The target, a DUF6455 domain-containing protein from Rhodospirillales: MGWFNKLTERVDLMGEMFAQTDALRNFDSFGPTMEGQLRNAMYACAGCQDTEKCKEWLAEGRRHAHPPRFCPNAGRIREFRSLS

The starting design, an antibody Fv: VH: EVQLQESGPSLVKPSQTLSLTCSVTGDNVYFVLLSWIRKFPGNKLEYMGYIFLKIFILYHPSLKSRISITRDTSKNQYYLQLNSVTTEDTATYYCARFPRPYWGQGTSVTVSS VL: DIVLTQSPATLSVTPGDSVSLSCRASQSDTDSLHWYQQKSHESPRLLIKYVSLLQSGIPSRFSGSGSGTDFTLSINSVETEDFGMYFCQQDFDVVLTFGGGTKLEIK

Predicted structure:
């Protein structure tokens, strides 16, 4: 499998998950610690084995949702959202 | 819908720095893996590099010493800088988003004395 | 770097003809080969991923095949909107490369 196409698929899924959970509402305030966690979030999504579950969850087009438990970034999403 | 538009000078002198801007509008502007691609005379395409979420950056190795791709989050703008240009850098430059690729219309740049 | 060699450089056909466009890779690997279309005055459009996976919204007259180093884009019964440039692209290597392109033009 090509690395670029795998990357772009995961960017799409991660981006949609973050949009439906408002994960990046504080993105402009991210400092180095949160940027490091964002890098870890991308690695976690790249290694995720639940992409079909992810696609099914995202198909609902949720707004302001809590991240699903299967998502490896559920904890990170909550942390990103809570940064004031 | 994500929309992309390139802007910048159409003529740059050799040894100068080429600076281009990609303006991004539409839904989900934070989730853009923004790439720069150029098309040389003769229709050869070269993938130059990308930036995603300001912290994931990749450059084509042949350009690594003179390329910079950056983002201004407040303006939803992405920038390409290519230092020390030569006539061989004459090309049409595109910004493109991924996934589900949309390419901008392209901007023609000529490097000439 | 992986070099992609496309042939022919130009292919002149009449609408209704069926055609095949060739892409040859300098290294034998393999399913990371993709095809783009670029019509005159338009930006490139992705047609096919992974040799043969037709993308959403692309007409079924387009198909891809191949393995090893030899890959083919086929168009069954060319339509007038199909004229333009076609590029293969690979992402097996860290350095993404495109083929030199094939121009499909009306005879």
């Amino acid at each position: 499998m090509g690395w670029f196409n795998k990357l772009t698929e995961r960017v799409d899924l991660m981006g949609e998950m973050f949009a439906q959970t408002d994960a990046l509402r504080n993105f402009d305030s991210f400092g180095p610690t949160m940027e490091g966690q964002l890098r870890n979030a991308m690695y976690a999504c790249a290694g995720c084995q639940d992409t079909e579950k992810c696609k099914e969850w995202l198909a609902e087009g949720r707004r302001h949702a809590h991240p699903p438990r299967f998502c490896p970034n559920a904890g990170r999403i909550r942390e990103f959202r809570s940064l004031s | 819908e994500v929309q992309l538009q390139e802007s910048g000078p159409s003529l740059v002198k050799p040894s100068q720095t080429l600076s281009l801007t990609c303006s991004v509008t539409g839904d989900n502007v934070y989730f853009v893996l923004l790439s720069w691609i150029r098309k040389f005379p003769g229709n050869k395409l070269e993938y130059m590099g990308y930036i995603f979420l300001k912290i994931f950056i990749l450059y084509h190795p042949s350009l690594k010493s003179r390329i910079s791709i950056t983002r201004d989050t407040s303006k939803n703008q992405y920038y390409l800088q290519l230092n020390s240009v030569t006539t061989e850098d004459t090309a049409t430059y595109y910004c493109a988003r991924f996934p589900r690729p949309y390419w901008g219309q392209g901007t023609s740049v000529t490097v000439s004395s | 770097d992986i070099v992609l060699t496309q042939s022919p450089a130009t292919l002149s056909v009449t609408p209704g003809d069926s055609v095949s466009l060739s892409c040859r890779a300098s290294q034998s690997d393999t399913d990371s080969l993709h095809w783009y279309q670029q019509k005159s005055h338009e930006s490139p459009r992705l047609l096919i991923k992974y040799v043969s996976l037709l993308q959403s919204g692309i007409p079924s007259r387009f198909s891809g095949s191949g393995s090893g180093t030899d890959f083919t884009l086929s168009i069954n019964s060319v339509e007038t909107e199909d004229f333009g440039m076609y590029f293969c692209q690979q992402d097996f290597d860290v350095v993404l490369t495109f083929g030199g392109g094939t121009k499909l033009e009306i005879k």

The site centred on the target's N-terminal helix and extended to a loop carrying Leu24 and Phe27 and a helical stretch from Glu35 to Tyr43. At the start, the light chain gathered around target Gly2 to Asn5, and heavy CDR-H3 reached target Thr8 and Asp12. CDR-H1 covered target Phe18, Leu24 and Phe27, while CDR-H2 spanned the two helical surfaces.

Binder residues are marked heavy or light and numbered sequentially along each chain, not by an antibody scheme. All structures and binding effects described here were predicted, and none was measured.

## Variant 1

Heavy Lys54Asn with light Phe92Tyr ranked higher than the start and became the working design. In CDR-H2, the lysine's salt bridge to target Glu35 gave way to a hydrogen bond from asparagine. In CDR-L3, the phenylalanine had only grazed target Trp3, whereas the tyrosine lay against target Gly2 and bonded backbone to backbone with Trp3. Closer seating of this loop may have helped, though neither swap was tested alone.

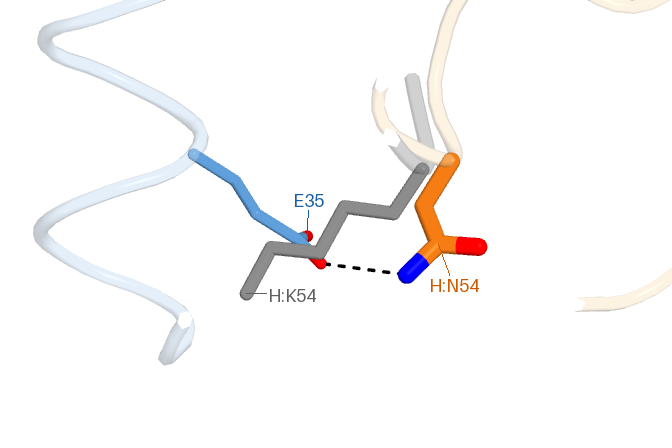
Heavy Lys54Asn beside target Glu35, with the old binder laid onto the new pose and the old side chain gray, the new orange and the target blue. Throughout, dashed lines are the polar contacts of just the one model drawn; only those that persist from model to model count as bonds in the text.

## Variant 2

Light Asp91Ser with light Val94Pro was predicted to be deleterious and was dropped. These CDR-L3 residues had rested on target Phe4 and Trp3, respectively. The variant could not be placed reliably on the target, so no new contacts were available to explain the result.

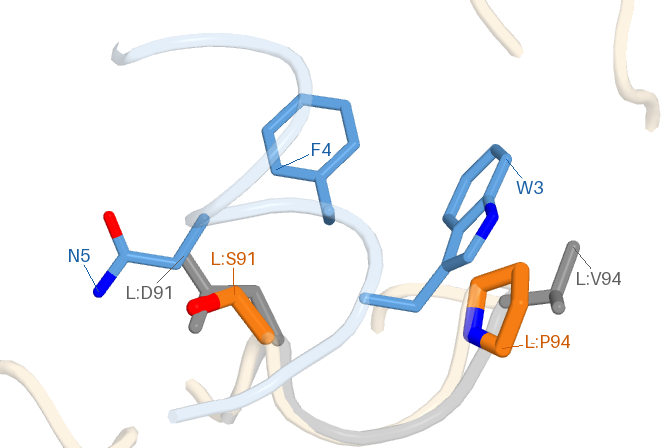
Light Asp91Ser and Val94Pro, laid onto the earlier pose, with target Trp3, Phe4 and Asn5.

## Variant 3

With light Asp91Gly and light Leu96Pro, predicted affinity rose, and both swaps were kept. Where the aspartate had leaned on target Phe4, the glycine formed main-chain hydrogen bonds with target Phe4 and Asn5. The proline retained the leucine's contact with Phe4. Backbone NH groups at the start of a helix lack partners within it, and a small, flexible glycine plausibly let CDR-L3 approach them.

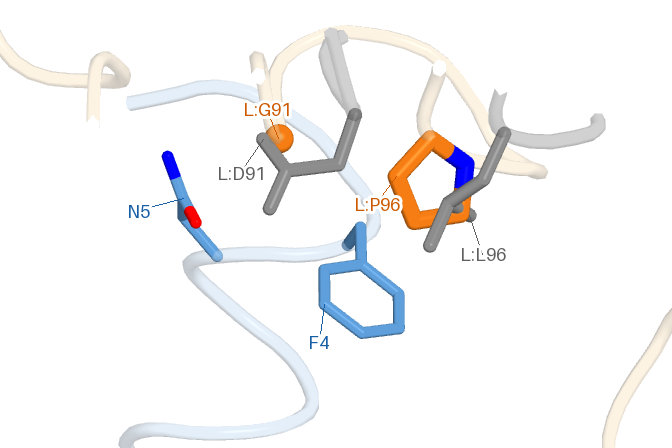
Light Asp91Gly and Leu96Pro with target Phe4 and Asn5.

## Variant 4

Heavy Arg100Tyr with light Tyr92Lys made a poorer predicted binder, and the working design stood. The CDR-H3 arginine had formed salt bridges with target Asp12 and Glu16, while the tyrosine only touched and hydrogen-bonded to Asp12. Light Lys92 preserved the contacts with target Gly2 and Trp3. Losing the positive charge opposite an acidic patch therefore seemed the likelier cause.

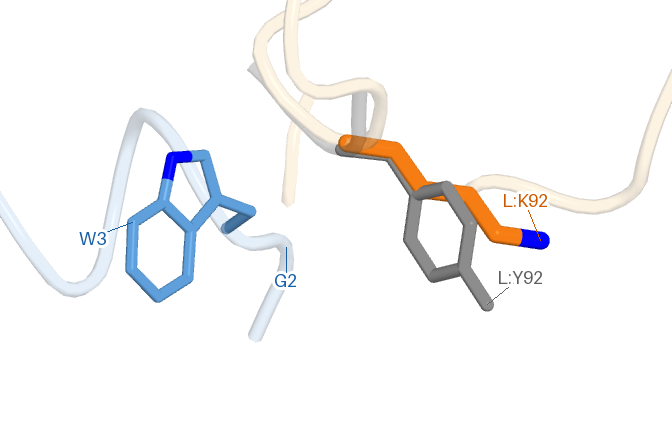
Light Tyr92Lys with target Gly2 and Trp3.

## Variant 5

Heavy Ile57Thr was predicted to be neutral and was not adopted. Neither side chain made lasting contact with the target from this CDR-H2 position, which probably explained why added polarity mattered little.

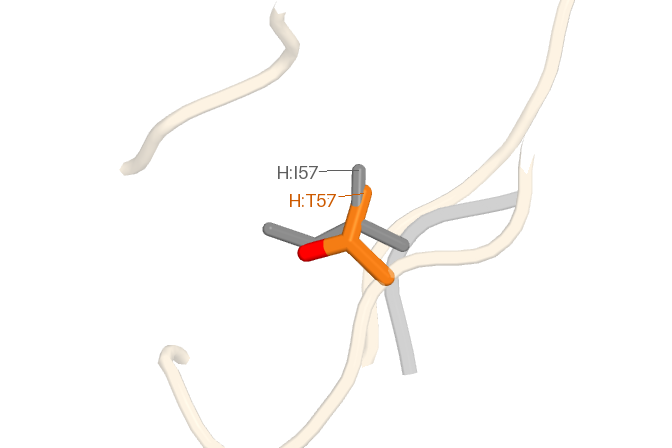
Heavy Ile57Thr, with no target residue near enough to draw.

## Variant 6

Heavy Arg100Asn with light Asp93Gly ranked lower and was set aside. The short, neutral asparagine scarcely reached target Asp12, and the arginine's salt bridges to Asp12 and Glu16 disappeared. Light Gly93 kept the main-chain hydrogen bond to target Phe4. The missing charge was again the suspect, although glycine could also have loosened CDR-L3.

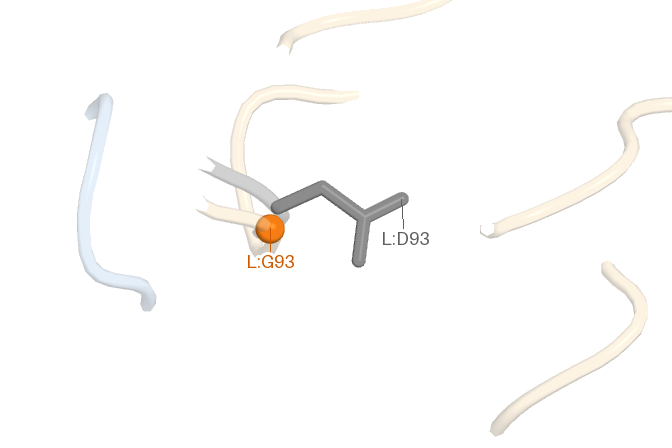
Light Asp93Gly, with no target residue close enough to be shown.

## Variant 7

Light Asp31Asn with light Gly91Ser lowered predicted affinity, so neither was kept. The pose shifted, and light residue 91 exchanged its backbone bonds to target Phe4 and Asn5 for backbone bonding to target Glu9. In CDR-L1, light residue 31 went from brushing target Asn5 to brushing target Lys55. Even serine may have been too large for the close approach that glycine allowed.

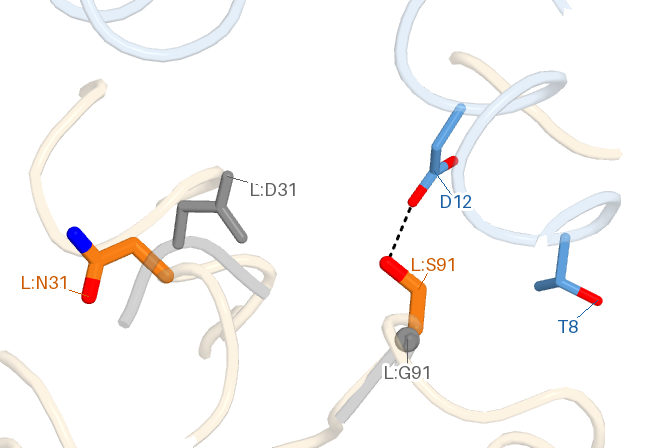
Light Gly91Ser and Asp31Asn with target Thr8 and Asp12, the old binder laid onto the new pose.

## Variant 8

Heavy Phe31Ile with light Val94Lys gave a better predicted binder, which became the working design. The CDR-H1 isoleucine stayed on target Met14 and Gly15 but, in this model, lacked the phenylalanine's reach to target Phe18, Leu24 and Leu38. Light Lys94 lay against target Trp3, as the valine had. The contacts did not explain the gain.

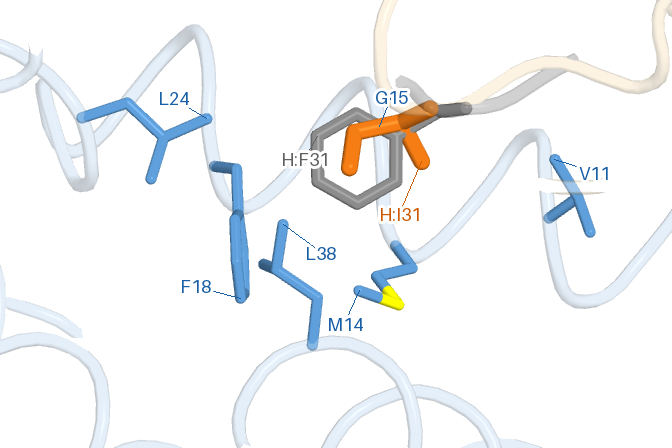
Heavy Phe31Ile among target Val11, Met14, Gly15, Phe18, Leu24 and Leu38.

## Variant 9

Light Asp29Asn with light Tyr92Val ranked about level with the working design and was not carried forward. Light residue 29, in CDR-L1, lost only a glancing touch on target Gly2. Light Val92 kept both the packing against Gly2 and the backbone bond to target Trp3, suggesting that neither required an aromatic ring.

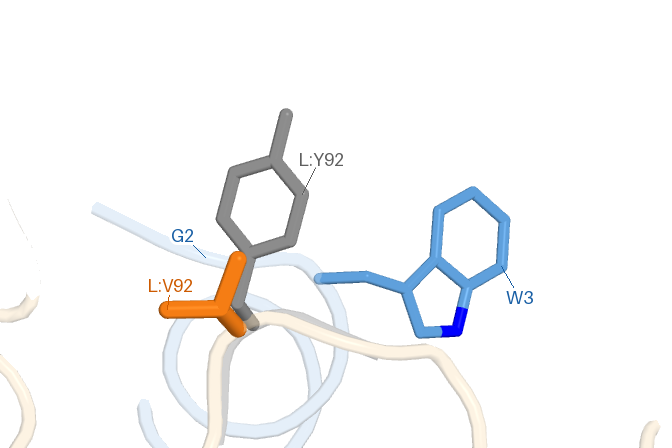
Light Tyr92Val with target Gly2 and Trp3.

## Variant 10

After heavy Phe52Tyr and light Lys94Leu, predicted affinity fell, and both were discarded. The CDR-H2 tyrosine remained on target Met42 and added a hydrogen bond to the backbone of target Leu38. The leucine took over the lysine's contact with target Trp3. A hydroxyl in hydrophobic surroundings can cost more than its bond returns, but the loss of the lysine could equally have been responsible.

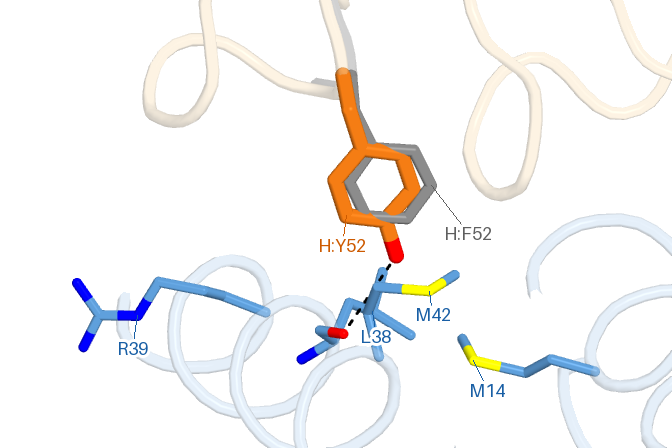
Heavy Phe52Tyr with target Met14, Leu38, Arg39 and Met42.

## Variant 11

Heavy Tyr30Phe with light Ser32Tyr left predicted affinity essentially unchanged, and the working design stayed as it was. The CDR-H1 ring moved from target Phe27 to target Phe30, exchanging one aromatic partner for another. Light Tyr32 kept its backbone bond to target Asn5 and added packing against target Met1 and Asn5. Either both swaps were tolerated or their effects cancelled.

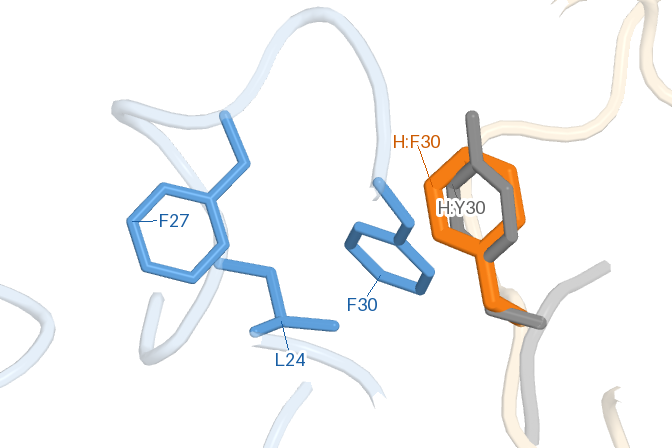
Heavy Tyr30Phe with target Leu24, Phe27 and Phe30.

## Variant 12

Heavy Phe98Leu alone was predicted to be beneficial and entered the working design. In CDR-H3, the phenylalanine had only skimmed target Thr8, whereas the leucine settled against it. Light Lys49 replaced heavy Arg100 as the salt-bridge partner of target Asp12, heavy Phe52 met target Val11, and heavy Ile55 met target Tyr43. The smaller side chain may have let the Fv sit more comfortably along the helix.

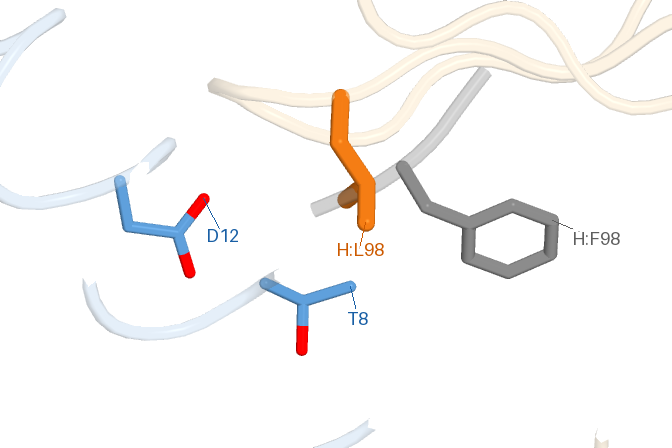
Heavy Phe98Leu with target Thr8 and Asp12.

## Variant 13

Heavy Pro99Gly with heavy Arg100Lys ranked lower and was not retained. The proline had pressed against target Asp12, while the glycine made only faint contact with it and Thr8. The lysine preserved the salt bridge to target Glu16 and added a backbone bond to Asp12, but light Lys49 lost its bridge to Asp12. Keeping the charge was not enough, perhaps because CDR-H3 needed proline's rigidity or arginine's shape.

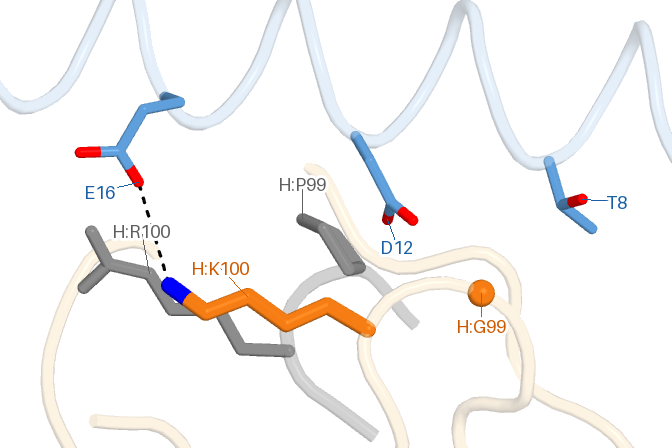
Heavy Arg100Lys and Pro99Gly with target Thr8, Asp12 and Glu16, the old binder laid onto the new pose.

## Variant 14

Heavy Leu53Tyr with heavy Pro99Gly was a poorer predicted binder and was dropped. In CDR-H2, the leucine had lain on target Leu38 and Arg39, and the tyrosine kept Leu38 but traded Arg39 for target Phe27. Heavy Gly99 again hardly met the helix, and the bridge from light Lys49 to target Asp12 again disappeared. Either swap could have carried the cost.

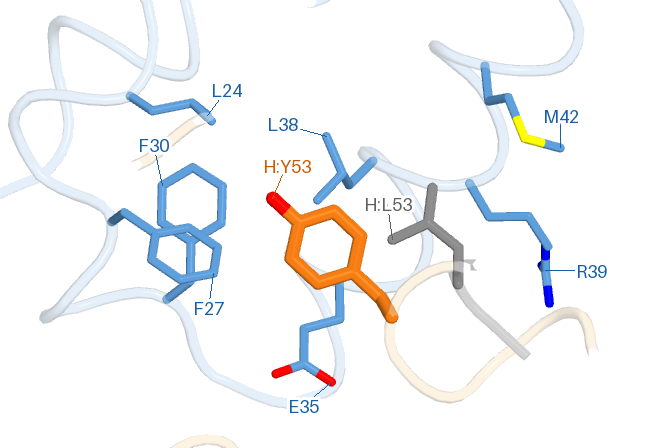
Heavy Leu53Tyr amid target residues including Phe27, Glu35, Leu38 and Arg39.

## Variant 15

Heavy Tyr30Asp with heavy Pro99Asp ranked far lower, leaving the working design in place. The tyrosine had covered target Leu24, Phe27 and Phe30 and hydrogen-bonded to the Phe27 backbone, while the aspartate retained only Leu24. Heavy Asp99 touched target Thr8 but brought its negative charge close to target Asp12, and the pose shifted. Repulsion and lost aromatic packing probably compounded each other.

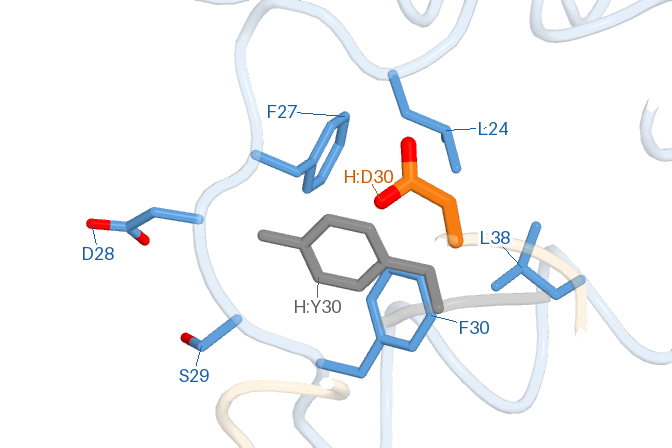
Heavy Tyr30Asp with nearby target residues, including Leu24, Phe27, Asp28 and Phe30.

## Variant 16

Heavy Tyr30Arg was predicted to be deleterious and was not kept. The arginine still lay along target Leu24 and Phe27 and gained a salt bridge to target Asp28. However, it lost the contact with target Phe30 and the bond to the Phe27 backbone. The charge pair apparently could not replace a ring in this hydrophobic loop.

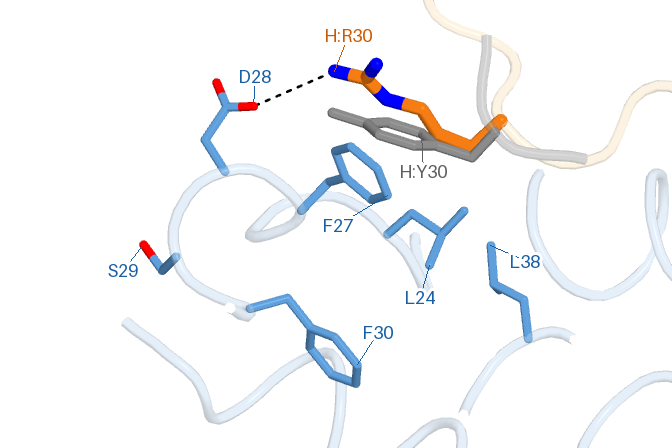
Heavy Tyr30Arg with target residues including Leu24, Phe27, Asp28 and Phe30.

## Variant 17

With heavy Leu53Tyr on its own, predicted affinity fell, and the leucine stayed. The tyrosine kept target Leu38, gave up Arg39, and gained packing on target Glu35 and a hydrogen bond to the backbone of target Ser29. Farther away, heavy Leu98 left target Thr8 and light Lys49 left target Asp12, suggesting that the larger ring disturbed the wider fit. This swap could thus have accounted for variant 14 even without heavy Pro99Gly.

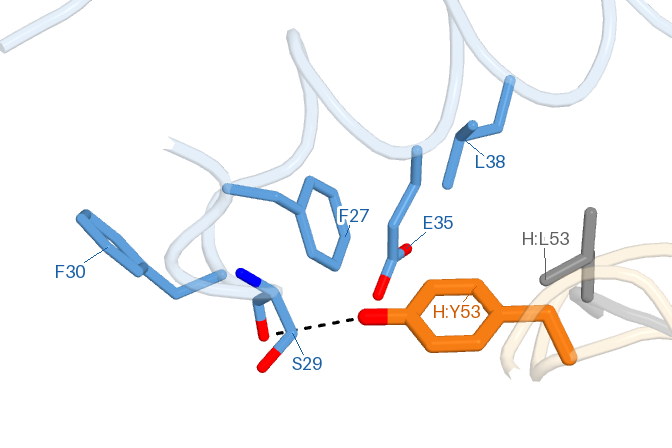
Heavy Leu53Tyr with target Phe27, Ser29, Phe30, Glu35 and Leu38, the old binder laid onto the new pose.

## The final design

The best design was variant 12, which ranked far higher than the start: VH: EVQLQESGPSLVKPSQTLSLTCSVTGDNVYIVLLSWIRKFPGNKLEYMGYIFLNIFILYHPSLKSRISITRDTSKNQYYLQLNSVTTEDTATYYCARLPRPYWGQGTSVTVSS VL: DIVLTQSPATLSVTPGDSVSLSCRASQSDTDSLHWYQQKSHESPRLLIKYVSLLQSGIPSRFSGSGSGTDFTLSINSVETEDFGMYFCQQGYDKVPTFGGGTKLEIK

It carried heavy Phe31Ile, Lys54Asn and Phe98Leu, together with light Asp91Gly, Phe92Tyr, Val94Lys and Leu96Pro. Its interface was predicted with confidence, and in this model heavy Ile31 also reached target Phe18 and Leu24.

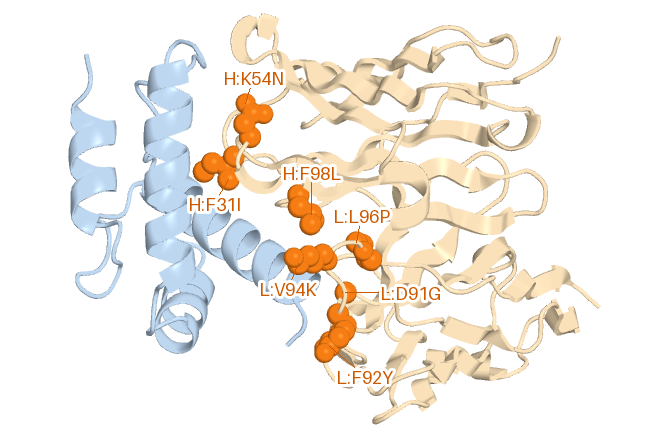
The whole final complex, with the target pale blue, the binder pale orange and the side chains that differ from the start as orange spheres.

## What the predictions favored

At target Gly2 to Asn5, the predictions favored a close CDR-L3 backbone, with light residues 91 to 93 supplying main-chain hydrogen bonds. The preferred loop had glycine at light 91, lysine at light 94 against target Trp3 and proline at light 96 against target Phe4, although each arrived in a paired swap. Light 92 appeared to accept valine as well as tyrosine.

Along the helix, they favored leucine over phenylalanine at heavy 98, facing target Thr8, followed by heavy Pro99. Target Asp12 and Glu16 were best met by positive charges, from light Lys49 and heavy Arg100. Every replacement of heavy Pro99 or Arg100 ranked lower, though always alongside another swap.

On the hydrophobic surface, they favored an aromatic ring at heavy 30 against target Leu24, Phe27 and Phe30, with nonpolar heavy Ile31, Phe52 and Leu53 covering the adjoining helices. A neutral hydrogen-bond donor at heavy 54 sufficed for target Glu35.

The clearest things to avoid were arginine at heavy 30 and tyrosine at heavy 53, each of which ranked lower alone despite a new polar contact. Paired swaps also argued against serine at light 91 and, most strongly, against aspartates at heavy 30 and 99.